# Mutations in a minibinder against a BolA family transcriptional regulator

The target was the BolA family transcriptional regulator from a bacterial endosymbiont of Pedicinus badii.

Target sequence: MKEIVKKIKKNLQKKFFTKKVYISETLENLMIIVVSNYFENMSLLERQKNIYKVITGYITDKTIHSVSIKTYTLNEWKKQKNIE

Starting binder, a 94-residue miniprotein: SFKEAVEVIDENPELAEAFLDFANKVNVFAARKGPEGAQLLLDMLDGDEDAFNELIDEAENDDEDNEEAESALDKIGNIVKKGERLLKKKKASQ

Computed backbone of the complex, before any changes:
């Protein structure tokens, strides 16, 4: 699991030109957050397809039950953190 | 059409989020079928109805534990029906 997580993080950082890739592990589930302006002017479905193209080869590990994905531009990420 | 319904879903953040939540549950199942299965998921996200139906067929004909994938695909079908209803409303108001 941890070796796969490292590979996923590195490839997402490279693909989306960002260091802001956060991966959480909960039992057999991964939550992946990618923050990049690469997602500017992209719909949610288009953002998701771009993520799937990067991670699909790594998620065939039978210990991974599901993957949750969240994408943000830098502005969207800032707004999310400024919740009162 | 299925493709138009997916496009309407993508225009509605709440529907898009729900659609993608269930797609995430199908993703592991699809990827485990190999490159062809992974492509079916990408094609479904592009609005390809044949890809959606093939994913359903794969999940129903799988002899192993795939109940979560089947349930998620059923939920996706329900969201697509909501998208079709919104599409009809959109066309009616034009």
């Amino acid at each position: 699991m941890k070796e796969i997580v490292k590979k996923i993080k590195k490839n997402l950082q490279k693909k989306f030109f960002t260091k802001k890739v956060y991966i959480s592990e909960t039992l057999e589930n991964l939550m992946i957050i990618v923050v990049s302006n690469y997602f500017e002017n992209m719909s949610l479905l288009e953002r998701q397809k771009n993520i799937y193209k990067v991670i699909t080869g790594y998620i065939t590990d039978k210990t991974i039950h599901s993957v949750s994905i969240k994408t943000y531009t830098l502005n969207e990420w800032k707004k999310q953190k400024n919740i009162e | 059409s299925f493709k138009e319904a997916v496009e309407v879903i993508d225009e509605n953040p709440e529907l898009a989020e729900a659609f993608l939540d269930f797609a995430n549950k199908v993703n592991v199942f699809a990827a485990r079928k190999g490159p062809e299965g992974a492509q079916l998921l990408l094609d479904m996200l592009d609005g390809d109805e044949d890809a959606f139906n093939e994913l359903i067929d794969e999940a129903e004909n799988d002899d192993e534990d795939n109940e979560e994938a089947e349930s998620a695909l059923d939920k996706i079908g329900n969201i697509v029906k909501k998208g079709e209803r919104l599409l009809k409303k959109k066309k009616a108001s034009q």

All structures and outcomes described here were predicted by computation, not measured by experiment.

## Trial 1

With L41A and L42I in helix 3, the binder was predicted to bind no differently, and the starting design remained the current lead. A41 gave up the leucine's packing against target Y52, while I42 still covered target K49, Y52 and K53. The backbone of binder A23 gained a hydrogen bond to Y52. The contact at position 41 thus appeared dispensable.

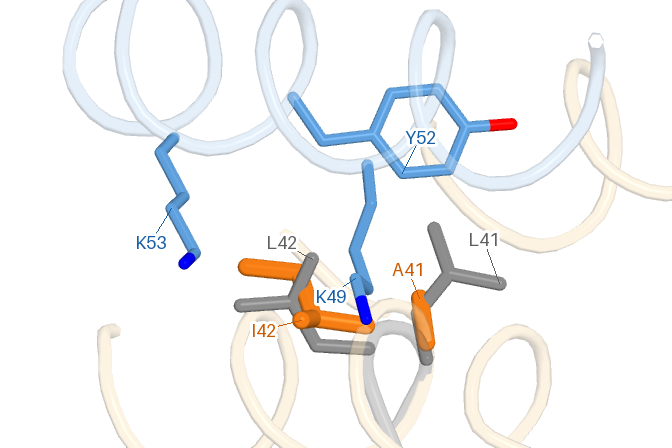
L42I and L41A beside target K49, Y52 and K53, with old side chains gray, new ones orange and target residues blue. Dashes in these pictures mark polar contacts in a single prediction; the discussion ignores those that don't recur across predictions.

## Trial 2

When the binder took on E17Y and V28L in helix 2, the modeled result was essentially no change in binding. Y17 packed against target L44, which the glutamate had only grazed, and L28 reached beyond target S66 to I59 and V67. The extra contact brought no evident benefit, and neither mutation was kept.

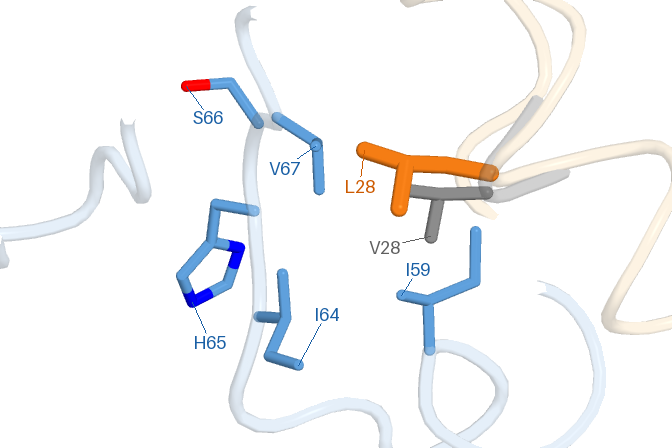
V28L near target I59, S66 and V67.

## Trial 3

Modeling suggested that, upon L41D and L45F, the binder lost much of its affinity, and the pair was discarded. Both leucines had rested on target Y52, and binder L45 also on target K49. The variant could not be placed reliably on the target. A charge beside the aromatic ring, a bulky phenylalanine, or both may have disrupted this patch.

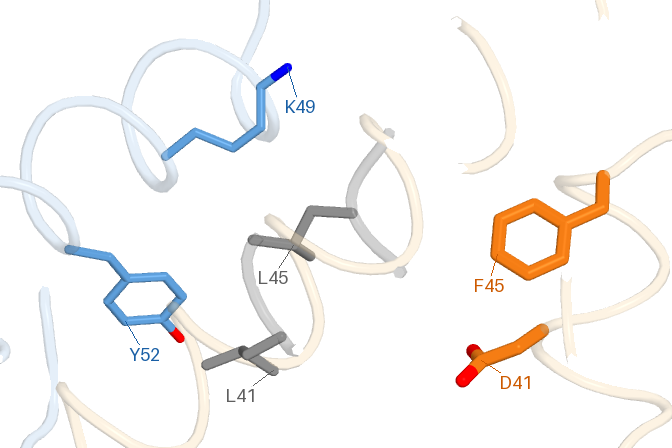
L45F and L41D, overlaid on the earlier design's pose, with target K49 and Y52.

## Trial 4

Once A16Q and E17I were introduced into helix 2, predicted binding weakened, so they were dropped. Q16 packed on target L44 as the alanine had, and I17 remained marginal to it. Binder V28 gained contact with target H65, but binder D10 lost its hydrogen bond to the backbone of target L45. The longer glutamine may have nudged this end of the interface apart.

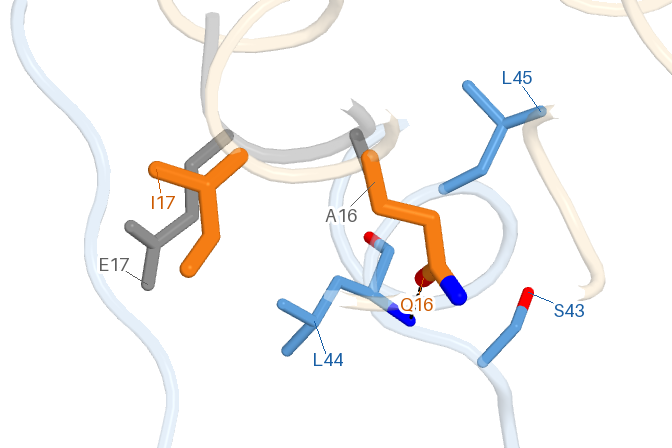
A16Q and E17I near target S43, L44 and L45.

## Trial 5

The D10Y and R32K variant was expected to bind less avidly than the current lead and was rejected. In helix 1, D10 had hydrogen-bonded to target S43 and the backbone of target L45; tyrosine kept only the packing on that leucine. In helix 2, R32 had bonded to the backbone of target D61 and I64, whereas lysine merely brushed K62. Losing polar anchors at both ends plausibly explained the decline.

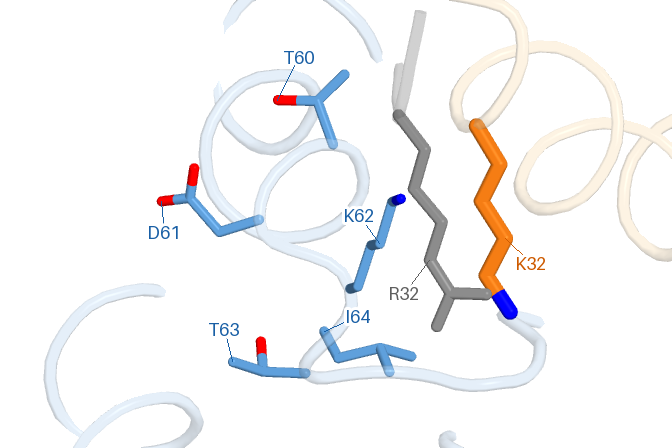
R32K beside the target loop from T60 to I64.

## Trial 6

L41W and D46R, when placed in the current lead, shifted predicted binding unfavorably and were not retained. W41 still packed on target Y52, but R46 replaced a salt bridge to target K49 with a positive charge near K49 and K53. Binder N24 also lost its bond to target Q48, and binder L45 its packing on Y52. Repulsion was a likely cause, although the tryptophan's bulk could have contributed.

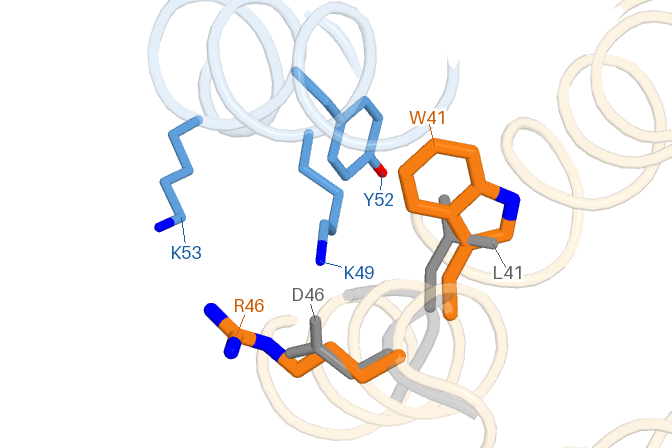
D46R and L41W with target K49, Y52 and K53.

## Trial 7

A23S and E68D made no real difference to predicted binding, and the current lead stood. S23 hydrogen-bonded to target Y52, which alanine had scarcely reached, while the shorter D68 in helix 5 lost the bond to target H65. Binder N24 gained a bond to the backbone of target I69, and binder L42 lost its packing on Y52. Gains and losses may have canceled.

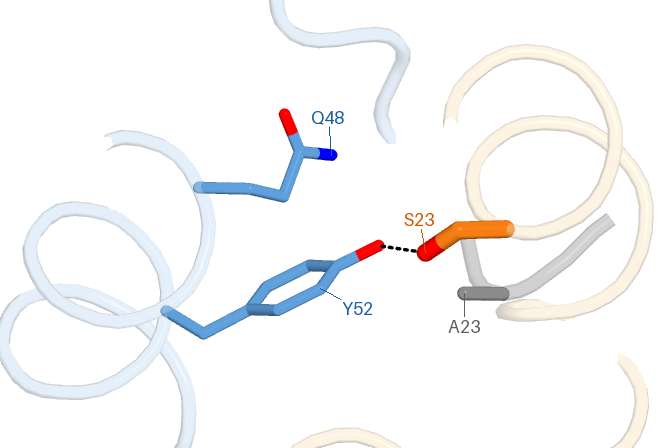
A23S near target Q48 and Y52.

## Trial 8

Giving the binder L45F and E68H resulted in a large predicted loss of binding, and both were discarded. The mutations replaced the leucine lying on target K49 and Y52 and the glutamate bonded to target H65, and no credible complex emerged. Because the H65 bond had been lost harmlessly in trial 7, suspicion fell mainly on L45F.

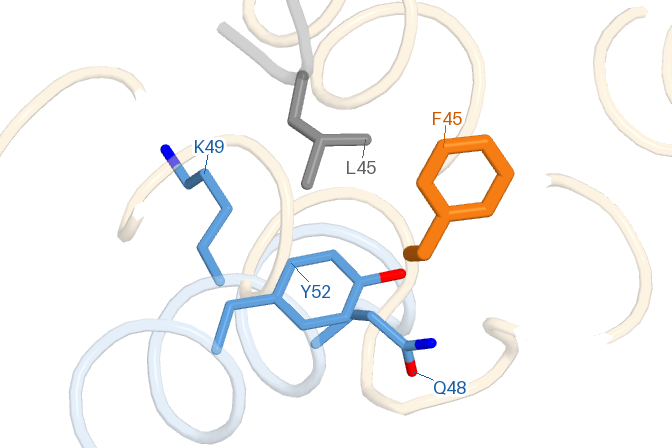
L45F, overlaid on the earlier design's pose, with target Q48, K49 and Y52.

## Trial 9

Modeling suggested that, upon V28D and L41M, the binder retained about the same affinity; neither was adopted. D28 stayed against target S66 and added a hydrogen bond to the backbone of V67, while M41 largely withdrew from Y52. The backbones of binder A23 and A31 gained bonds to target Y52 and T60, respectively. Position 28 seemed to accept polar and nonpolar side chains alike.

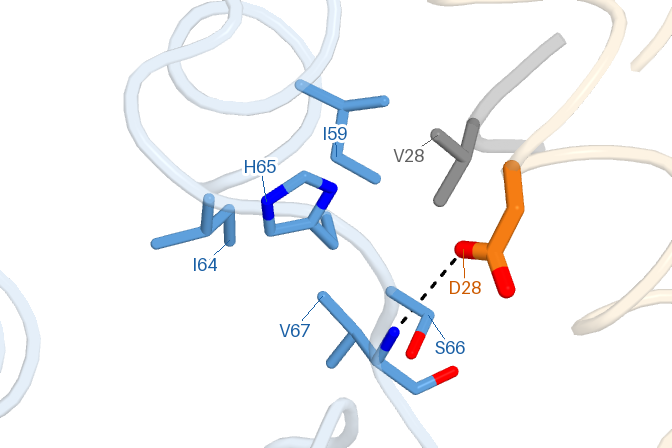
V28D near target H65, S66 and V67.

## Trial 10

Once D10F and L45N were introduced, the design became a far weaker binder in the model and was set aside. Its position on the target was uncertain. Phenylalanine could not supply the hydrogen bonds of binder D10, and asparagine was a polar substitute for the leucine against target K49 and Y52. Either could have contributed.

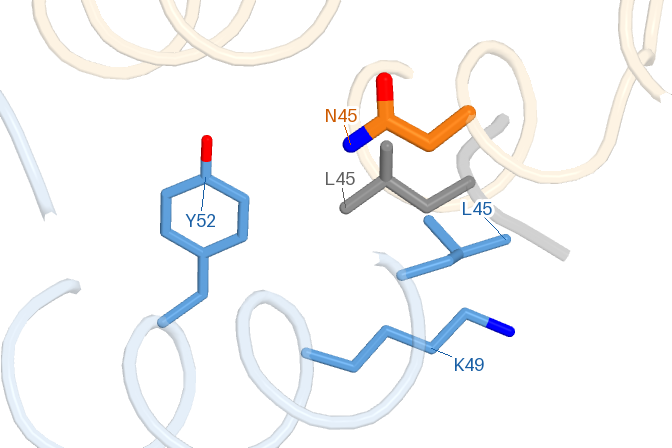
Binder mutation L45N with target L45, K49 and Y52.

## Trial 11

The N27L and G37V variant was predicted to bind more avidly, and it became the current lead. In helix 2, L27 kept the asparagine's packing on target Y52 and I59 and extended it to I55. Binder V28 also gained contact with target H65. Leucine probably suited this hydrophobic patch better than an amide did. Position 37 in helix 3 made no lasting target contact before or after, but an indirect contribution from valine could not be excluded.

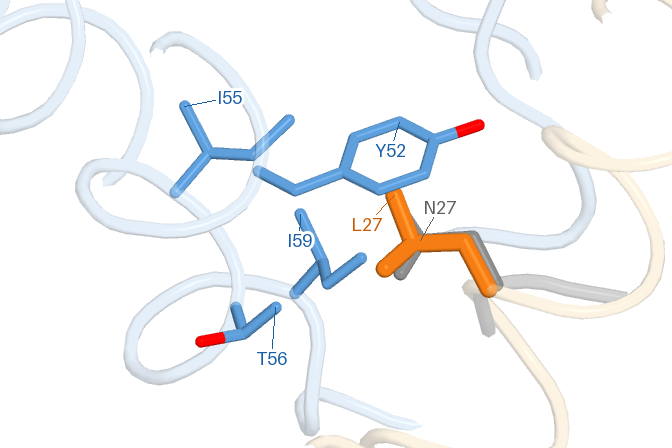
N27L with target Y52, I55, T56 and I59.

## Trial 12

L42I and L45S, when placed in the current lead, shifted predicted binding sharply for the worse and were rejected. Both leucines had packed on target K49 and Y52, and no dependable pose remained. Since L42I had been tolerated in trial 1, the likelier cause was the small, polar serine, which could not fill the space of binder L45.

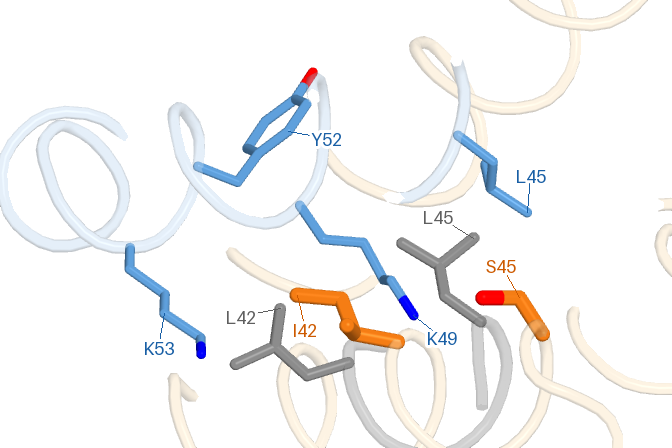
Binder mutations L42I and L45S with target L45, K49, Y52 and K53.

## Trial 13

L27I and A31L made the binder bind worse in the prediction, so the current lead was unchanged. I27 kept target Y52 but lost I55 and I59. L31 touched the same target residues as alanine, T56 and I59, and binder V28 gained V67. Isoleucine's branching near the backbone may have restricted its reach, or the larger residue 31 may have held the helix away.

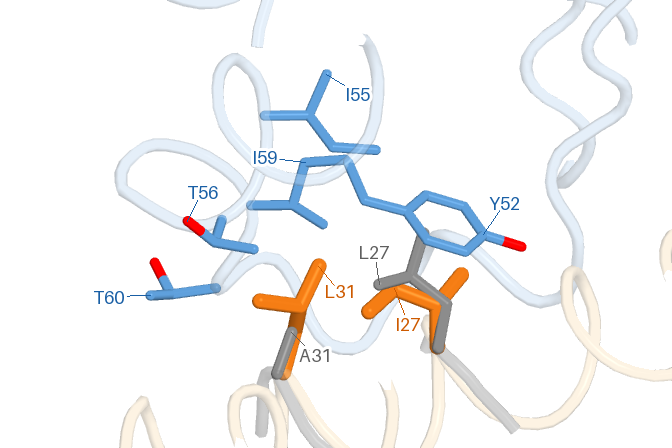
A31L and L27I with target Y52, I55, T56 and I59.

## Trial 14

When the binder took on L20K and L27R, the computed result was a severe loss of binding, and neither was kept. L20 had packed on target L44, L45 and Q48, and L27 on target Y52, I55 and I59. The variant had no convincing binding mode, probably because charged side chains suited these largely hydrophobic sites poorly.

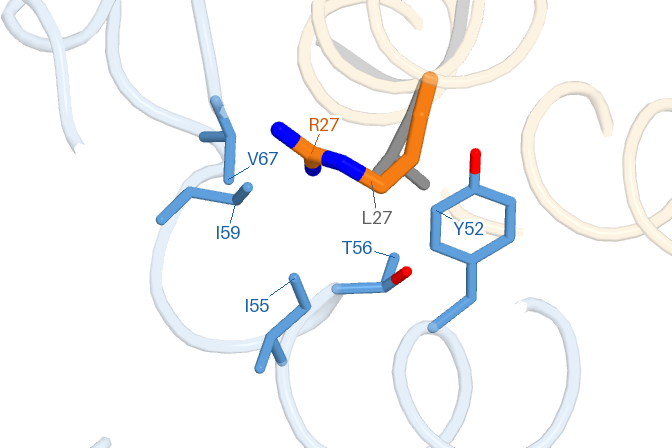
L27R with target Y52, I55, I59 and V67.

## Trial 15

Modeling suggested that, upon N24D and E84R, the binder gained affinity, and this variant became the current lead. In helix 2, D24 preserved the asparagine's hydrogen bonds to target Q48 and Y52, packed against S68 and I69, and added a bond to the backbone of I69. Binder D21 formed a salt bridge with target K70, and binder V28 reached V67. A carboxylate, being a strong hydrogen-bond acceptor, may have secured helix 2 against this target strand. Position 84 in helix 5 stayed clear of the target, though its effect was not tested separately.

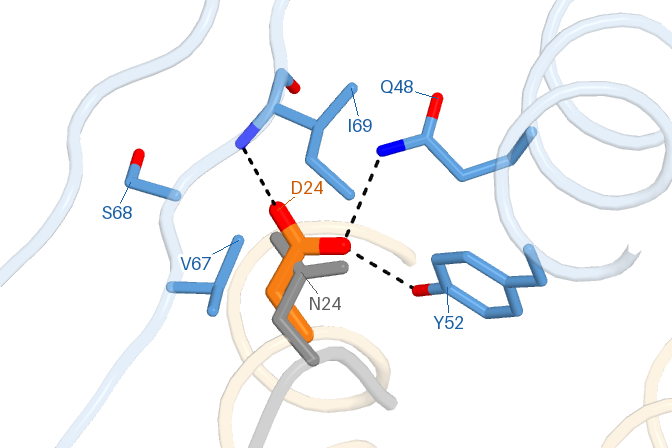
N24D with target Q48, Y52, S68 and I69.

## Trial 16

Once F22Q and I76L were introduced, the design was predicted to be neither a tighter nor a weaker binder, and they were not adopted. Neither position, in helices 2 and 5 respectively, engaged the target before or after. New packing between binder L45 and target L45 had no apparent effect.

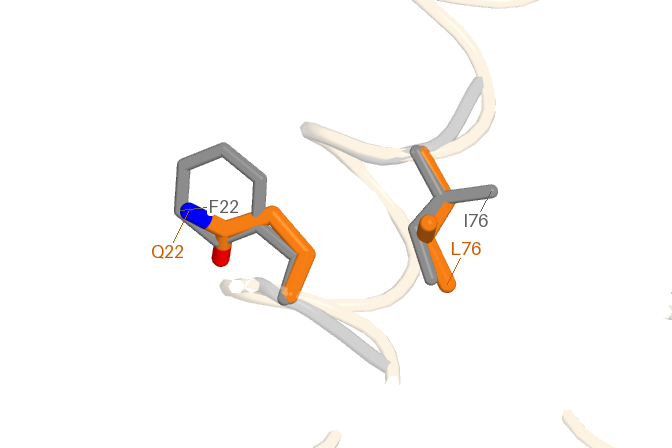
F22Q and I76L, with no target residue close enough to be drawn.

## Trial 17

The P13E and I76L variant was expected to bind about as well as the current lead, which it did not replace. Position 13 in helix 2 only skimmed target L44 as either residue, and L76 stayed off the interface. Packing between binder L45 and target L45 reappeared, again without evident benefit.

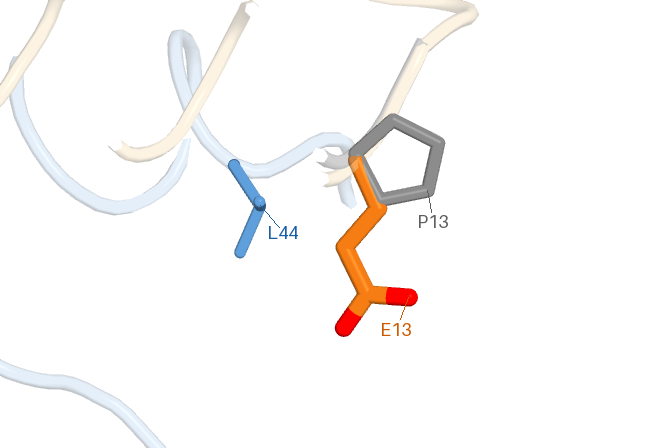
P13E beside target L44.

## Trial 18

P13E and E70K, when placed in the current lead, left predicted binding about where it was and were not kept. E13 again lay at the fringe of target L44. Binder position 70 in helix 5 had no stable target partner, which probably explained why reversing its charge mattered little.

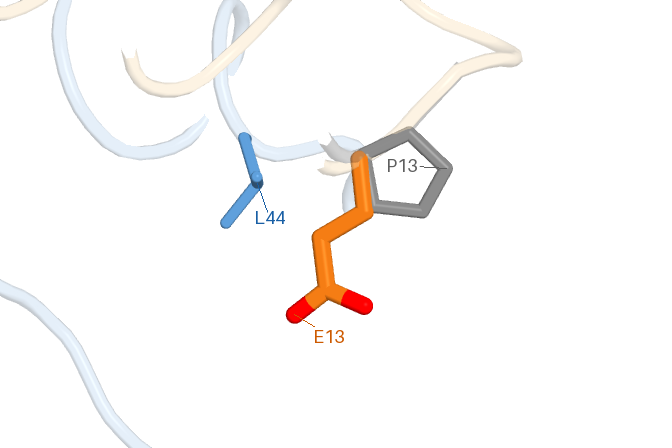
P13E near target L44.

## Trial 19

With F22Q and G77A, the binder was predicted to bind no differently, and the current lead was retained. Neither position 22 nor position 77, in helix 5, held a target contact before or after mutation, consistent with the unchanged outcome.

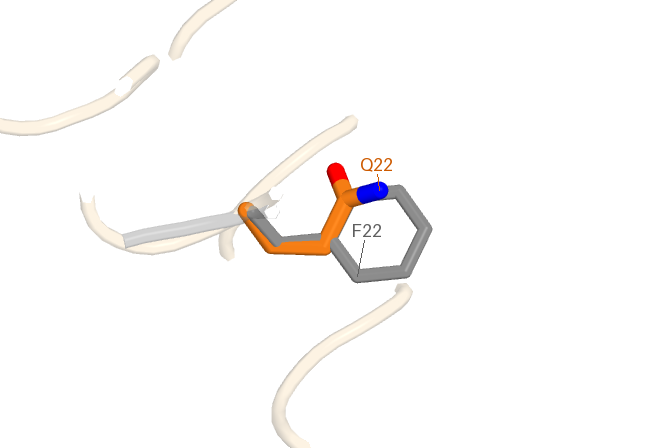
F22Q, with no target residue near enough to be shown.

## The final design and what the target favored

The best design was that of trial 15, carrying N27L, G37V, N24D and E84R. It was predicted to bind far better than the starting design, through a confidently modeled interface.

Final sequence: SFKEAVEVIDENPELAEAFLDFADKVLVFAARKGPEVAQLLLDMLDGDEDAFNELIDEAENDDEDNEEAESALDKIGNIVKKGRRLLKKKKASQ

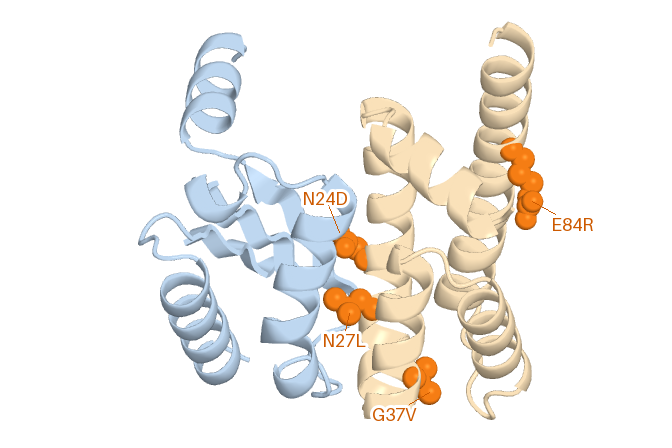
The final complex, with the target pale blue, the binder pale orange and side chains that differ from the start as orange spheres.

Because mutations came in pairs, individual assignments remained inferences. The predictions favored hydrophobic packing around target Y52, supplied by binder helices 2 and 3. Leucine was preferred at binder position 27, against target Y52, I55 and I59, and at binder position 45, against target K49 and Y52. Every variant replacing binder L45, whether with phenylalanine, asparagine or serine, fared far worse. Binder L20 covered target L44 and L45, position 42 accepted leucine or isoleucine, and alanine sufficed at 16 and 31.

Around this core, the predictions favored aspartate at binder position 24 for target Q48, Y52 and the I69 backbone, at 10 for target S43 and the L45 backbone, and at 46 for target K49. Arginine at 32 supplied bonds to the backbone of the target loop around K62. Binder position 28 was permissive, and 41 tolerated alanine or methionine, while changes at 13, 22, 70, 76 and 77 offered no predicted gain.

The changes to avoid, as modeled, were replacing binder L45, putting charge at 20 or 27, placing a positive residue at 46 opposite the target's lysines, and giving up the polar anchors at 10 and 32.